# A minibinder against a YolD-like protein

The surface the binder covers consists of strands, a loop and a stretch near the N-terminus of a YolD-like family protein from Schinkia azotoformans. All structures here are computed, and each substitution's effect is inferred from those predictions, never measured.

Target: MIKDRGTKKWVAMMLPEHVGMVKQSWKDAEKLPKPILDEQALEEIERSILEANETKSELIITYWENGAFKNIIGHVHSIITHQKAIRIEDKFEMRHTVKFSDIIDIRLN

Starting binder: SPEENERIIRRLEAEARRIFRQQGLNATYDYMVRQHRQQPRSIKPEMGRRFYRLLERLQREAQ

This is the structural model for those sequences.
Amino acid sequence: MIKDRGTKKWVAMMLPEHVGMVKQSWKDAEKLPKPILDEQALEEIERSILEANETKSELIITYWENGAFKNIIGHVHSIITHQKAIRIEDKFEMRHTVKFSDIIDIRLN
Amino acid sequence: SPEENERIIRRLEAEARRIFRQQGLNATYDYMVRQHRQQPRSIKPEMGRRFYRLLERLQREAQ
Repeated sequence: MIKDRGTKKWVAMMLPEHVGMVKQSWKDAEKLPKPILDEQALEEIERSILEANETKSELIITYWENGAFKNIIGHVHSIITHQKAIRIEDKFEMRHTVKFSDIIDIRLN
Repeated sequence: SPEENERIIRRLEAEARRIFRQQGLNATYDYMVRQHRQQPRSIKPEMGRRFYRLLERLQREAQ
């Protein structure tokens, strides 16, 4: 586990237990395969998105992009149902569109 | 002016890199958020883009 001297919000090296990967192994490989989440994990992600959207809660989202895992800290700006995606606004007021299928984990901040 | 904005952004990016080397990624993120919040509206979009890109690079370097 990484212990930082500021906040724990931007810990790029942590993976949720349901992904089944150890931190140091994906850290060394820039082209990691996209994890396959089971149905229960996908349902939990969907519930978390809907709850955070309703409560305007800040999220820490881990997602896969081009062989790497990335984090975004922000709130749900909108849910784009026809693209099966969400738009997240981060602390820099930037908006990011992330497909549901690319999300690996969501945690309330 | 665009030239002044670029100078400000480059200065803050250099400081962010120093903080990263000394204190790590989370301290850098906190610095970036604080600095972005303090900026005039005119510079915020470009600074936000630059900070996000720098943060992505530092994240890969950290781990």

The 63-residue binder faces the target with helices 2 and 3. Each trial alters the incumbent, the best binder so far.

## Helix 2 and its neighbours

Problem 1. What's the verdict on L25->W + Y29->N, both in helix 2?

Solution. Very unfavourable, with much weaker predicted binding. L25 and Y29 both rest against target W10, and Y29 also reaches target I73 and F92. The variant cannot be placed reliably. Tryptophan may crowd this patch, or small, polar asparagine may leave it uncovered.

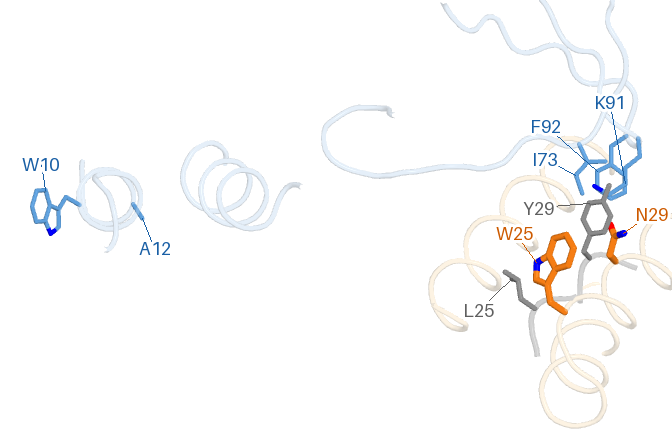
Y29->N + L25->W near target W10, I73 and F92, with old side chains gray, new ones orange and target residues blue. The close-ups each come from a single predicted structure, whose polar contacts are dashed; some don't hold up in repeat predictions, and the text doesn't count them.

Problem 2. Predict the consequence of Y29->L + M32->S, in helix 2, for target engagement.

Solution. Probably far weaker engagement. Y29 and M32 both lie against target F92, and no dependable binding arrangement survives their replacement. Leucine is nonpolar but has no flat ring, while serine is short and polar, so either could leave F92 poorly covered.

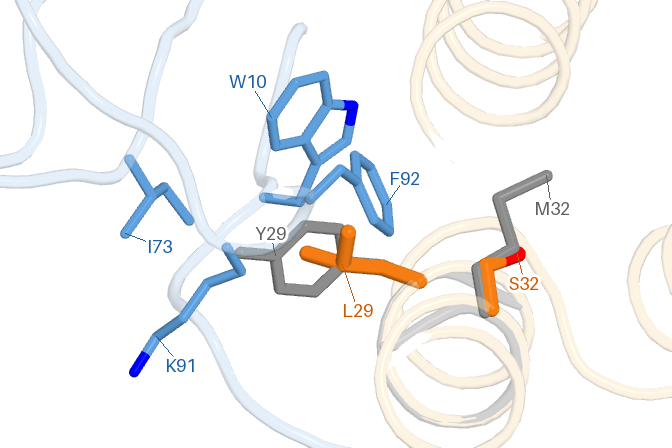
Y29->L + M32->S near target W10, I73 and F92.

Problem 3. Would you expect Q23->R + L25->H, in helices 1 and 2, to destabilise the complex?

Solution. Yes, it is likely much destabilised. Q23 has no lasting target contact, whereas L25 meets target W10. The variant's position is uncertain. Losing leucine's nonpolar fit is the plausible cause, though arginine may contribute.

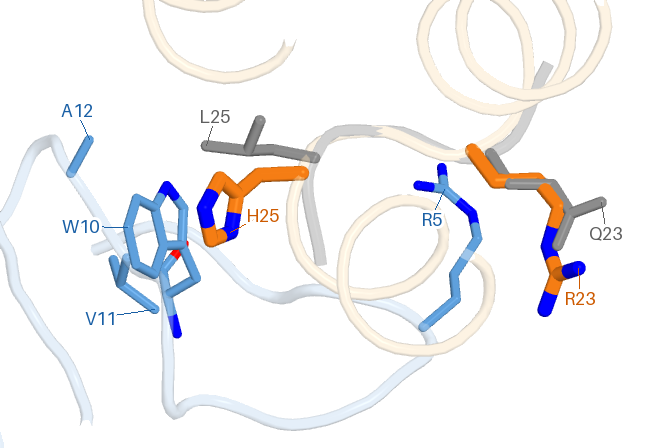
L25->H + Q23->R near target R5, W10 and V11.

Problem 4. What's the verdict on Y29->K + G48->D, in helices 2 and 3?

Solution. Very unfavourable: predicted binding falls sharply. Y29 covers target W10, I73 and F92, while G48 grazes target F92 and M94. The variant finds no convincing placement, perhaps because both substitutions bring charges, which are costly to bury, to a greasy surface.

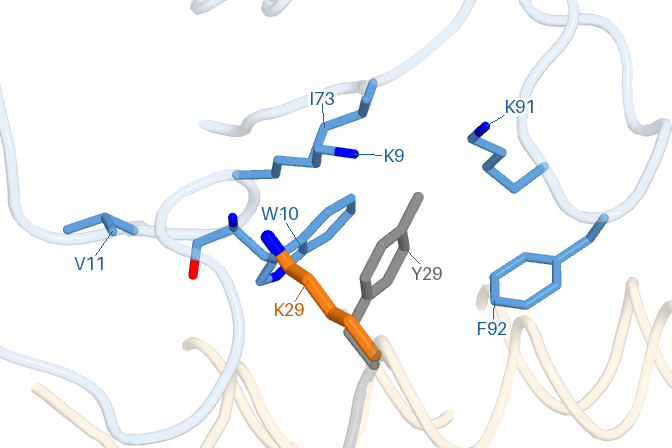
Y29->K near target W10, I73 and F92.

## Helix 3 and the target's strands

Problem 5. Predict the consequence of Y52->R + E56->D, in helix 3, for target engagement.

Solution. Probably stronger engagement, and this becomes the incumbent. The binder shifts, with R52 lying against target M94 and H96 as tyrosine did. D56 keeps the salt bridge to target K70 without E56's closeness to the like-charged target E65. Reduced repulsion may help, but the two contributions cannot be separated.

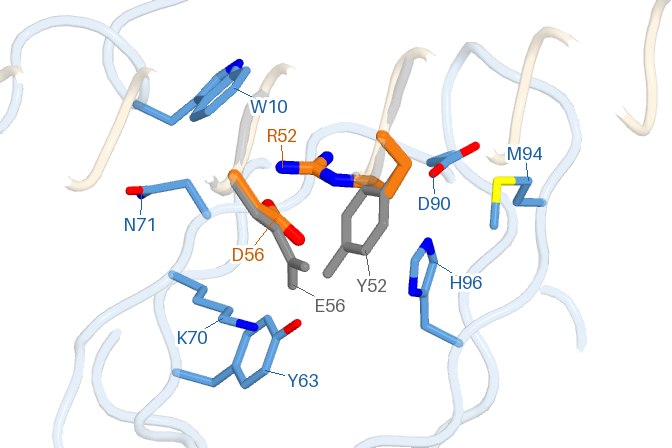
Y52->R + E56->D near target K70, D90, M94 and H96.

Problem 6. Would you expect R49->Y + D56->V, in helix 3, to destabilise the complex?

Solution. Yes, likely severely. The binder moves, and Y49 only brushes target M94, against which arginine rested. Uncharged V56 cannot keep the salt bridge to target K70 and merely grazes target W10. Either loss could matter.

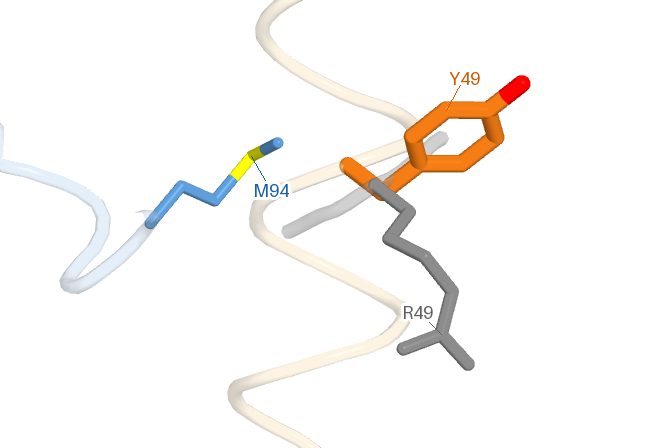
R49->Y beside target M94.

Problem 7. What's the verdict on K44->M + R52->Q, in helix 3?

Solution. Very unfavourable, with far weaker binding expected. K44 forms a salt bridge with target E93, and R52 lies along target M94 and H96. The variant has no reliable placement. Methionine cannot pair with an acid, and glutamine may be too small to replace arginine.

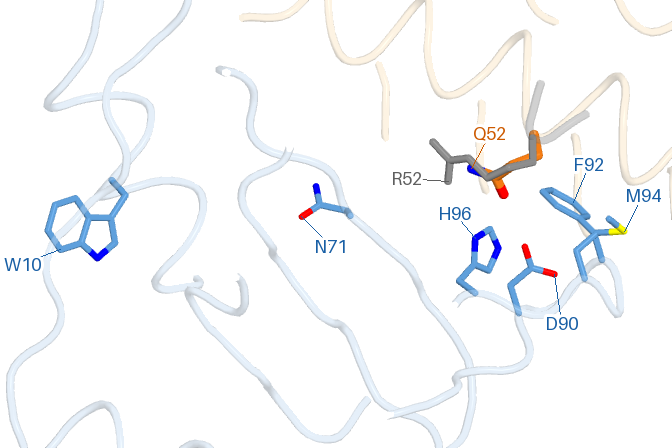
R52->Q near target D90, M94 and H96.

Problem 8. Predict the consequence of N26->L + Q63->W, in helix 2 and at the C-terminus, for target engagement.

Solution. Probably weaker engagement. N26 and Q63 barely reach the target. In a shifted complex, L26 meets target T7 and V11, while W63 nestles among target L15, P16, M21, K23 and W26, making a backbone hydrogen bond to K23. Binder Y29 trades target F92 for T7 and K91, and R52 leaves target M94. The new peripheral contacts seem not to repay the central losses.

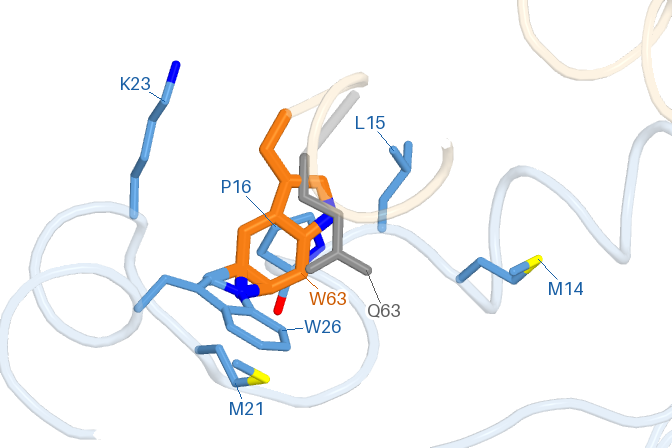
Q63->W among target L15, P16, M21, K23 and W26.

## The target's F92 loop and nearby strands

Problem 9. Would you expect M32->Y + R49->L, in helices 2 and 3, to destabilise the complex?

Solution. Yes, it is likely greatly destabilised. M32 contacts target F92 and R49 contacts target M94, but the variant cannot be docked convincingly. A rigid ring may not fit where methionine bends, or leucine may lack arginine's reach.

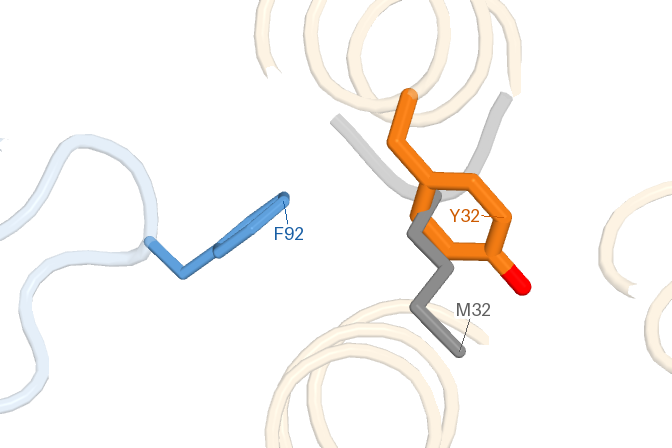
M32->Y beside target F92.

Problem 10. What's the verdict on H36->F, in helix 2?

Solution. Favourable: predicted binding improves, and the substitution is kept. F36 retains histidine's packing against target F92 and E93 but gives up its hydrogen bond to the F92 backbone. Elsewhere, R52 gains a salt bridge to target D90, Q59 settles against target N71, and Q63 hydrogen-bonds to the backbone of target F69, while K44 loses its bridge to target E93. This lone substitution earns the credit, plausibly because a nonpolar ring suits F92 better.

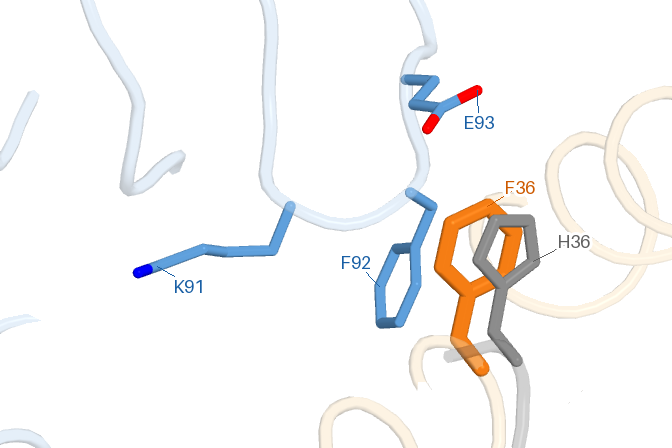
H36->F beside target K91, F92 and E93.

Problem 11. Predict the consequence of M32->L + R60->K, in helices 2 and 3, for target engagement.

Solution. Probably weaker engagement. L32 still meets target F92, K60 loses arginine's faint touch on target A68, and R52's bridge to target D90 disappears. Branched leucine might seat the binder differently from methionine, though the contacts do not show how.

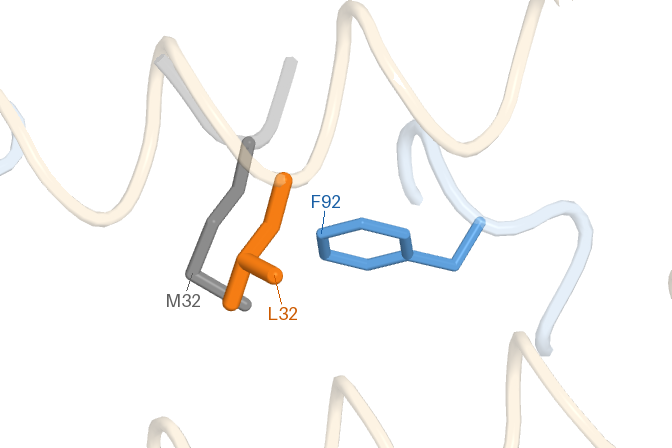
M32->L beside target F92.

Problem 12. Would you expect N26->D + Q59->R, in helices 2 and 3, to destabilise the complex?

Solution. Yes, likely by a wide margin. D26 loses asparagine's light touches on target W10, M13 and M14. Q59 lies against target K70 and N71 and hydrogen-bonds to the N71 backbone, whereas R59 only skims N71. The binder shifts, and its L25, D56 and Q63 lose their links to target M13, K70 and F69, respectively. A positive charge beside K70 may be unwelcome.

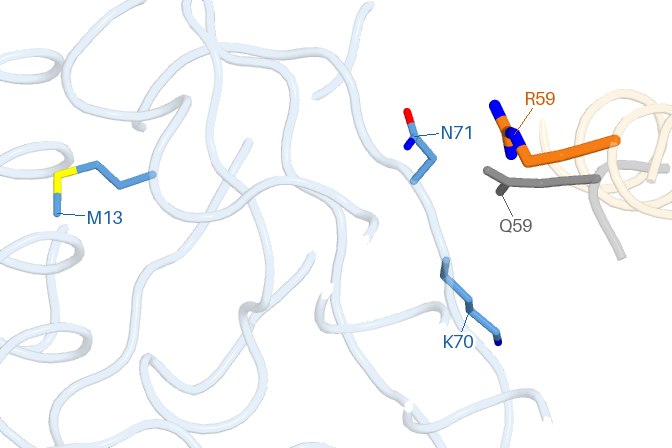
Q59->R near target M13, K70 and N71.

Problem 13. What's the verdict on M32->Y + R52->K, in helices 2 and 3?

Solution. Very unfavourable, with much weaker modelled binding. M32's contact with target F92 and R52's with target D90 and H96 give way to an uncertain placement. Lysine keeps the charge without arginine's flat, hydrogen-bonding tip, but M32->Y also appears in trial 9 and could account for the loss.

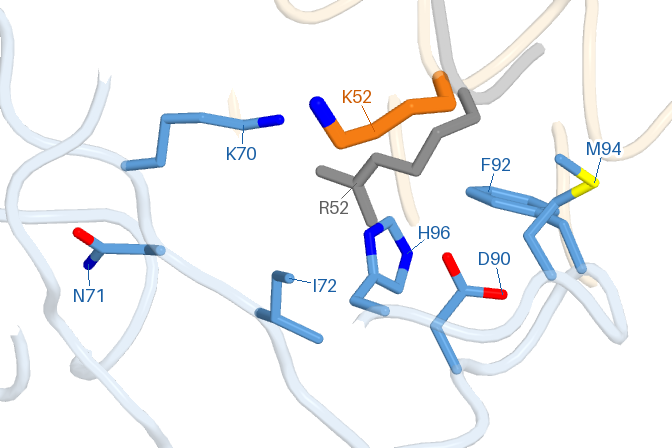
R52->K near target N71, D90 and H96.

Problem 14. Predict the consequence of N26->Q + V33->R + R49->Q + L55->F, across helices 2 and 3, for target engagement.

Solution. Probably far weaker engagement. N26 is marginal, but V33 touches target K91 and F92, R49 target M94, and L55 target F92. No trustworthy arrangement emerges. A bulky positive R33 beside target K91 is one suspect among several.

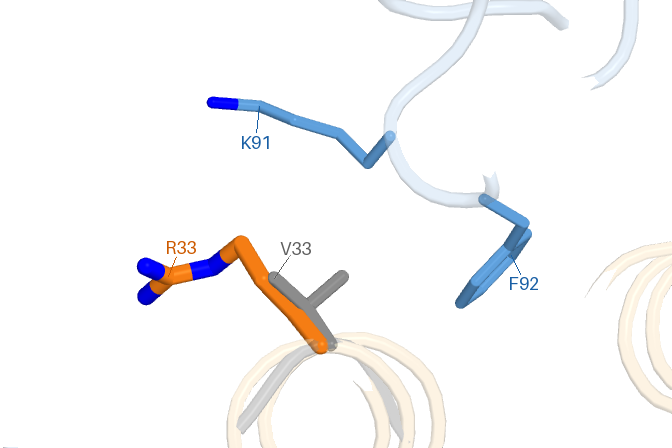
V33->R beside target K91 and F92.

Problem 15. Would you expect F36->Y + F51->N, in helices 2 and 3, to destabilise the complex?

Solution. Yes, it is likely destabilised. Y36 keeps its packing and adds hydrogen bonds to target E93 and the F92 backbone. N51 still touches target F92, but with a small polar amide. The new bonds may not compensate for lost aromatic cover.

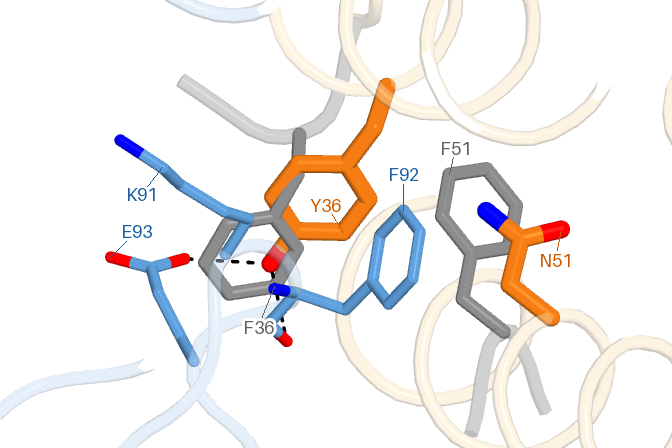
F36->Y + F51->N around target K91, F92 and E93.

## Across the binding face

Problem 16. What's the verdict on L12->I + Y29->H + L55->Y + D56->E, spanning helices 1 to 3?

Solution. Favourable: predicted binding improves, and all four substitutions enter the incumbent. Position 12 stays clear of the target. As the binder shifts, H29 keeps target I73 and exchanges W10 and M13 for K91 and F92. Y55 brushes target N71, I73 and F92, where leucine pressed against F92, and E56 preserves the bridge to target K70. Binder L25, R52 and Q63 lose their links to target M13, D90 and F69, respectively. Histidine's compact ring may suit the loop, but no substitution is isolated.

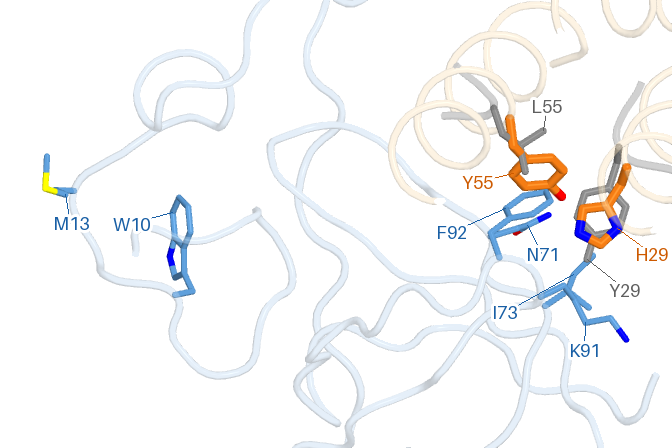
Y29->H + L55->Y near target N71, I73, K91 and F92.

Problem 17. Predict the consequence of R37->K + R57->E, in helices 2 and 3, for target engagement.

Solution. Probably little change, so the incumbent stays. K37 leaves a positive charge near target K91, just as arginine did, and position 57 has no persistent target contact either way.

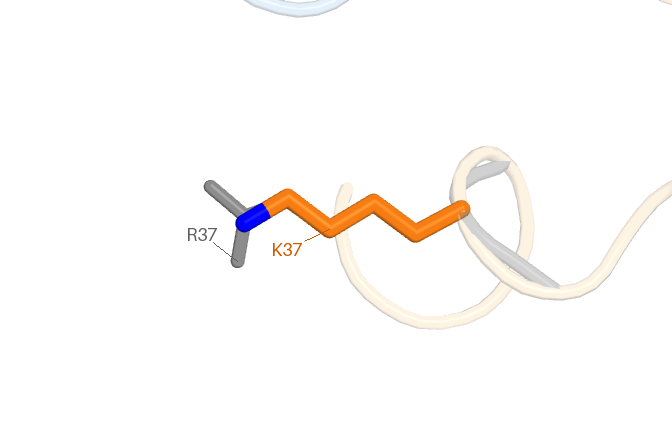
R37->K, with no target residue close enough to be drawn.

Problem 18. Would you expect R34->E + F36->Y + P45->R + Q59->K, across helices 2 and 3, to destabilise the complex?

Solution. Yes, likely severely, and the variant cannot be positioned with confidence. R34 and P45 make no regular target contact, but F36 covers target F92 and E93, and Q59 hydrogen-bonds to target N71. Lysine beside target K70 echoes trial 12, though the other substitutions may share the cost.

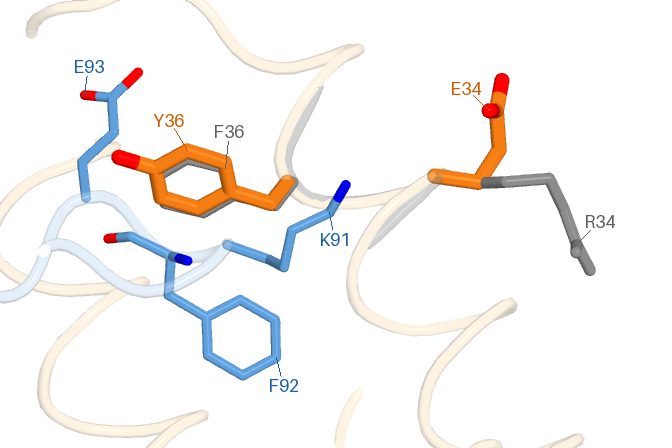
F36->Y + R34->E near target K91, F92 and E93.

## The whole interface

The best design comes from trial 16. It carries L12->I + Y29->H + H36->F + Y52->R + L55->Y, with position 56 back at glutamate. Its interface is confidently modelled, and its predicted binding is far better than the starting binder's.

Final binder: SPEENERIIRRIEAEARRIFRQQGLNATHDYMVRQFRQQPRSIKPEMGRRFRRLYERLQREAQ

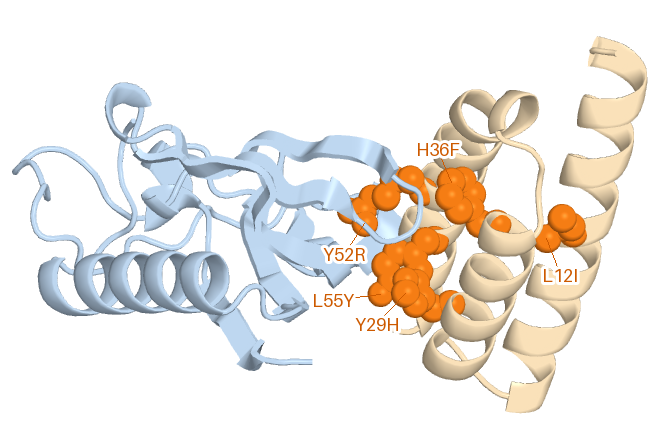
The final complex, with the target pale blue, the binder pale orange and side chains that differ from the start as orange spheres.

The predictions favor enclosing target F92 with binder positions 29, 32, 33, 36 and 51: a ring at 29, flexible methionine at 32, compact valine at 33 and phenylalanine at 36 and 51. Along the target's strands, they favor arginine at 49 against M94, arginine at 52 against H96 and the N71 backbone, an acid at 56 for K70, and neutral glutamine at 59 for hydrogen bonds to N71.

They disfavor shrinking the cover around target F92 or adding charge to it, placing positive side chains at binder position 59, and trading central contacts for peripheral ones. Only F36 is tested alone, so the other preferences are inferences from combined substitutions.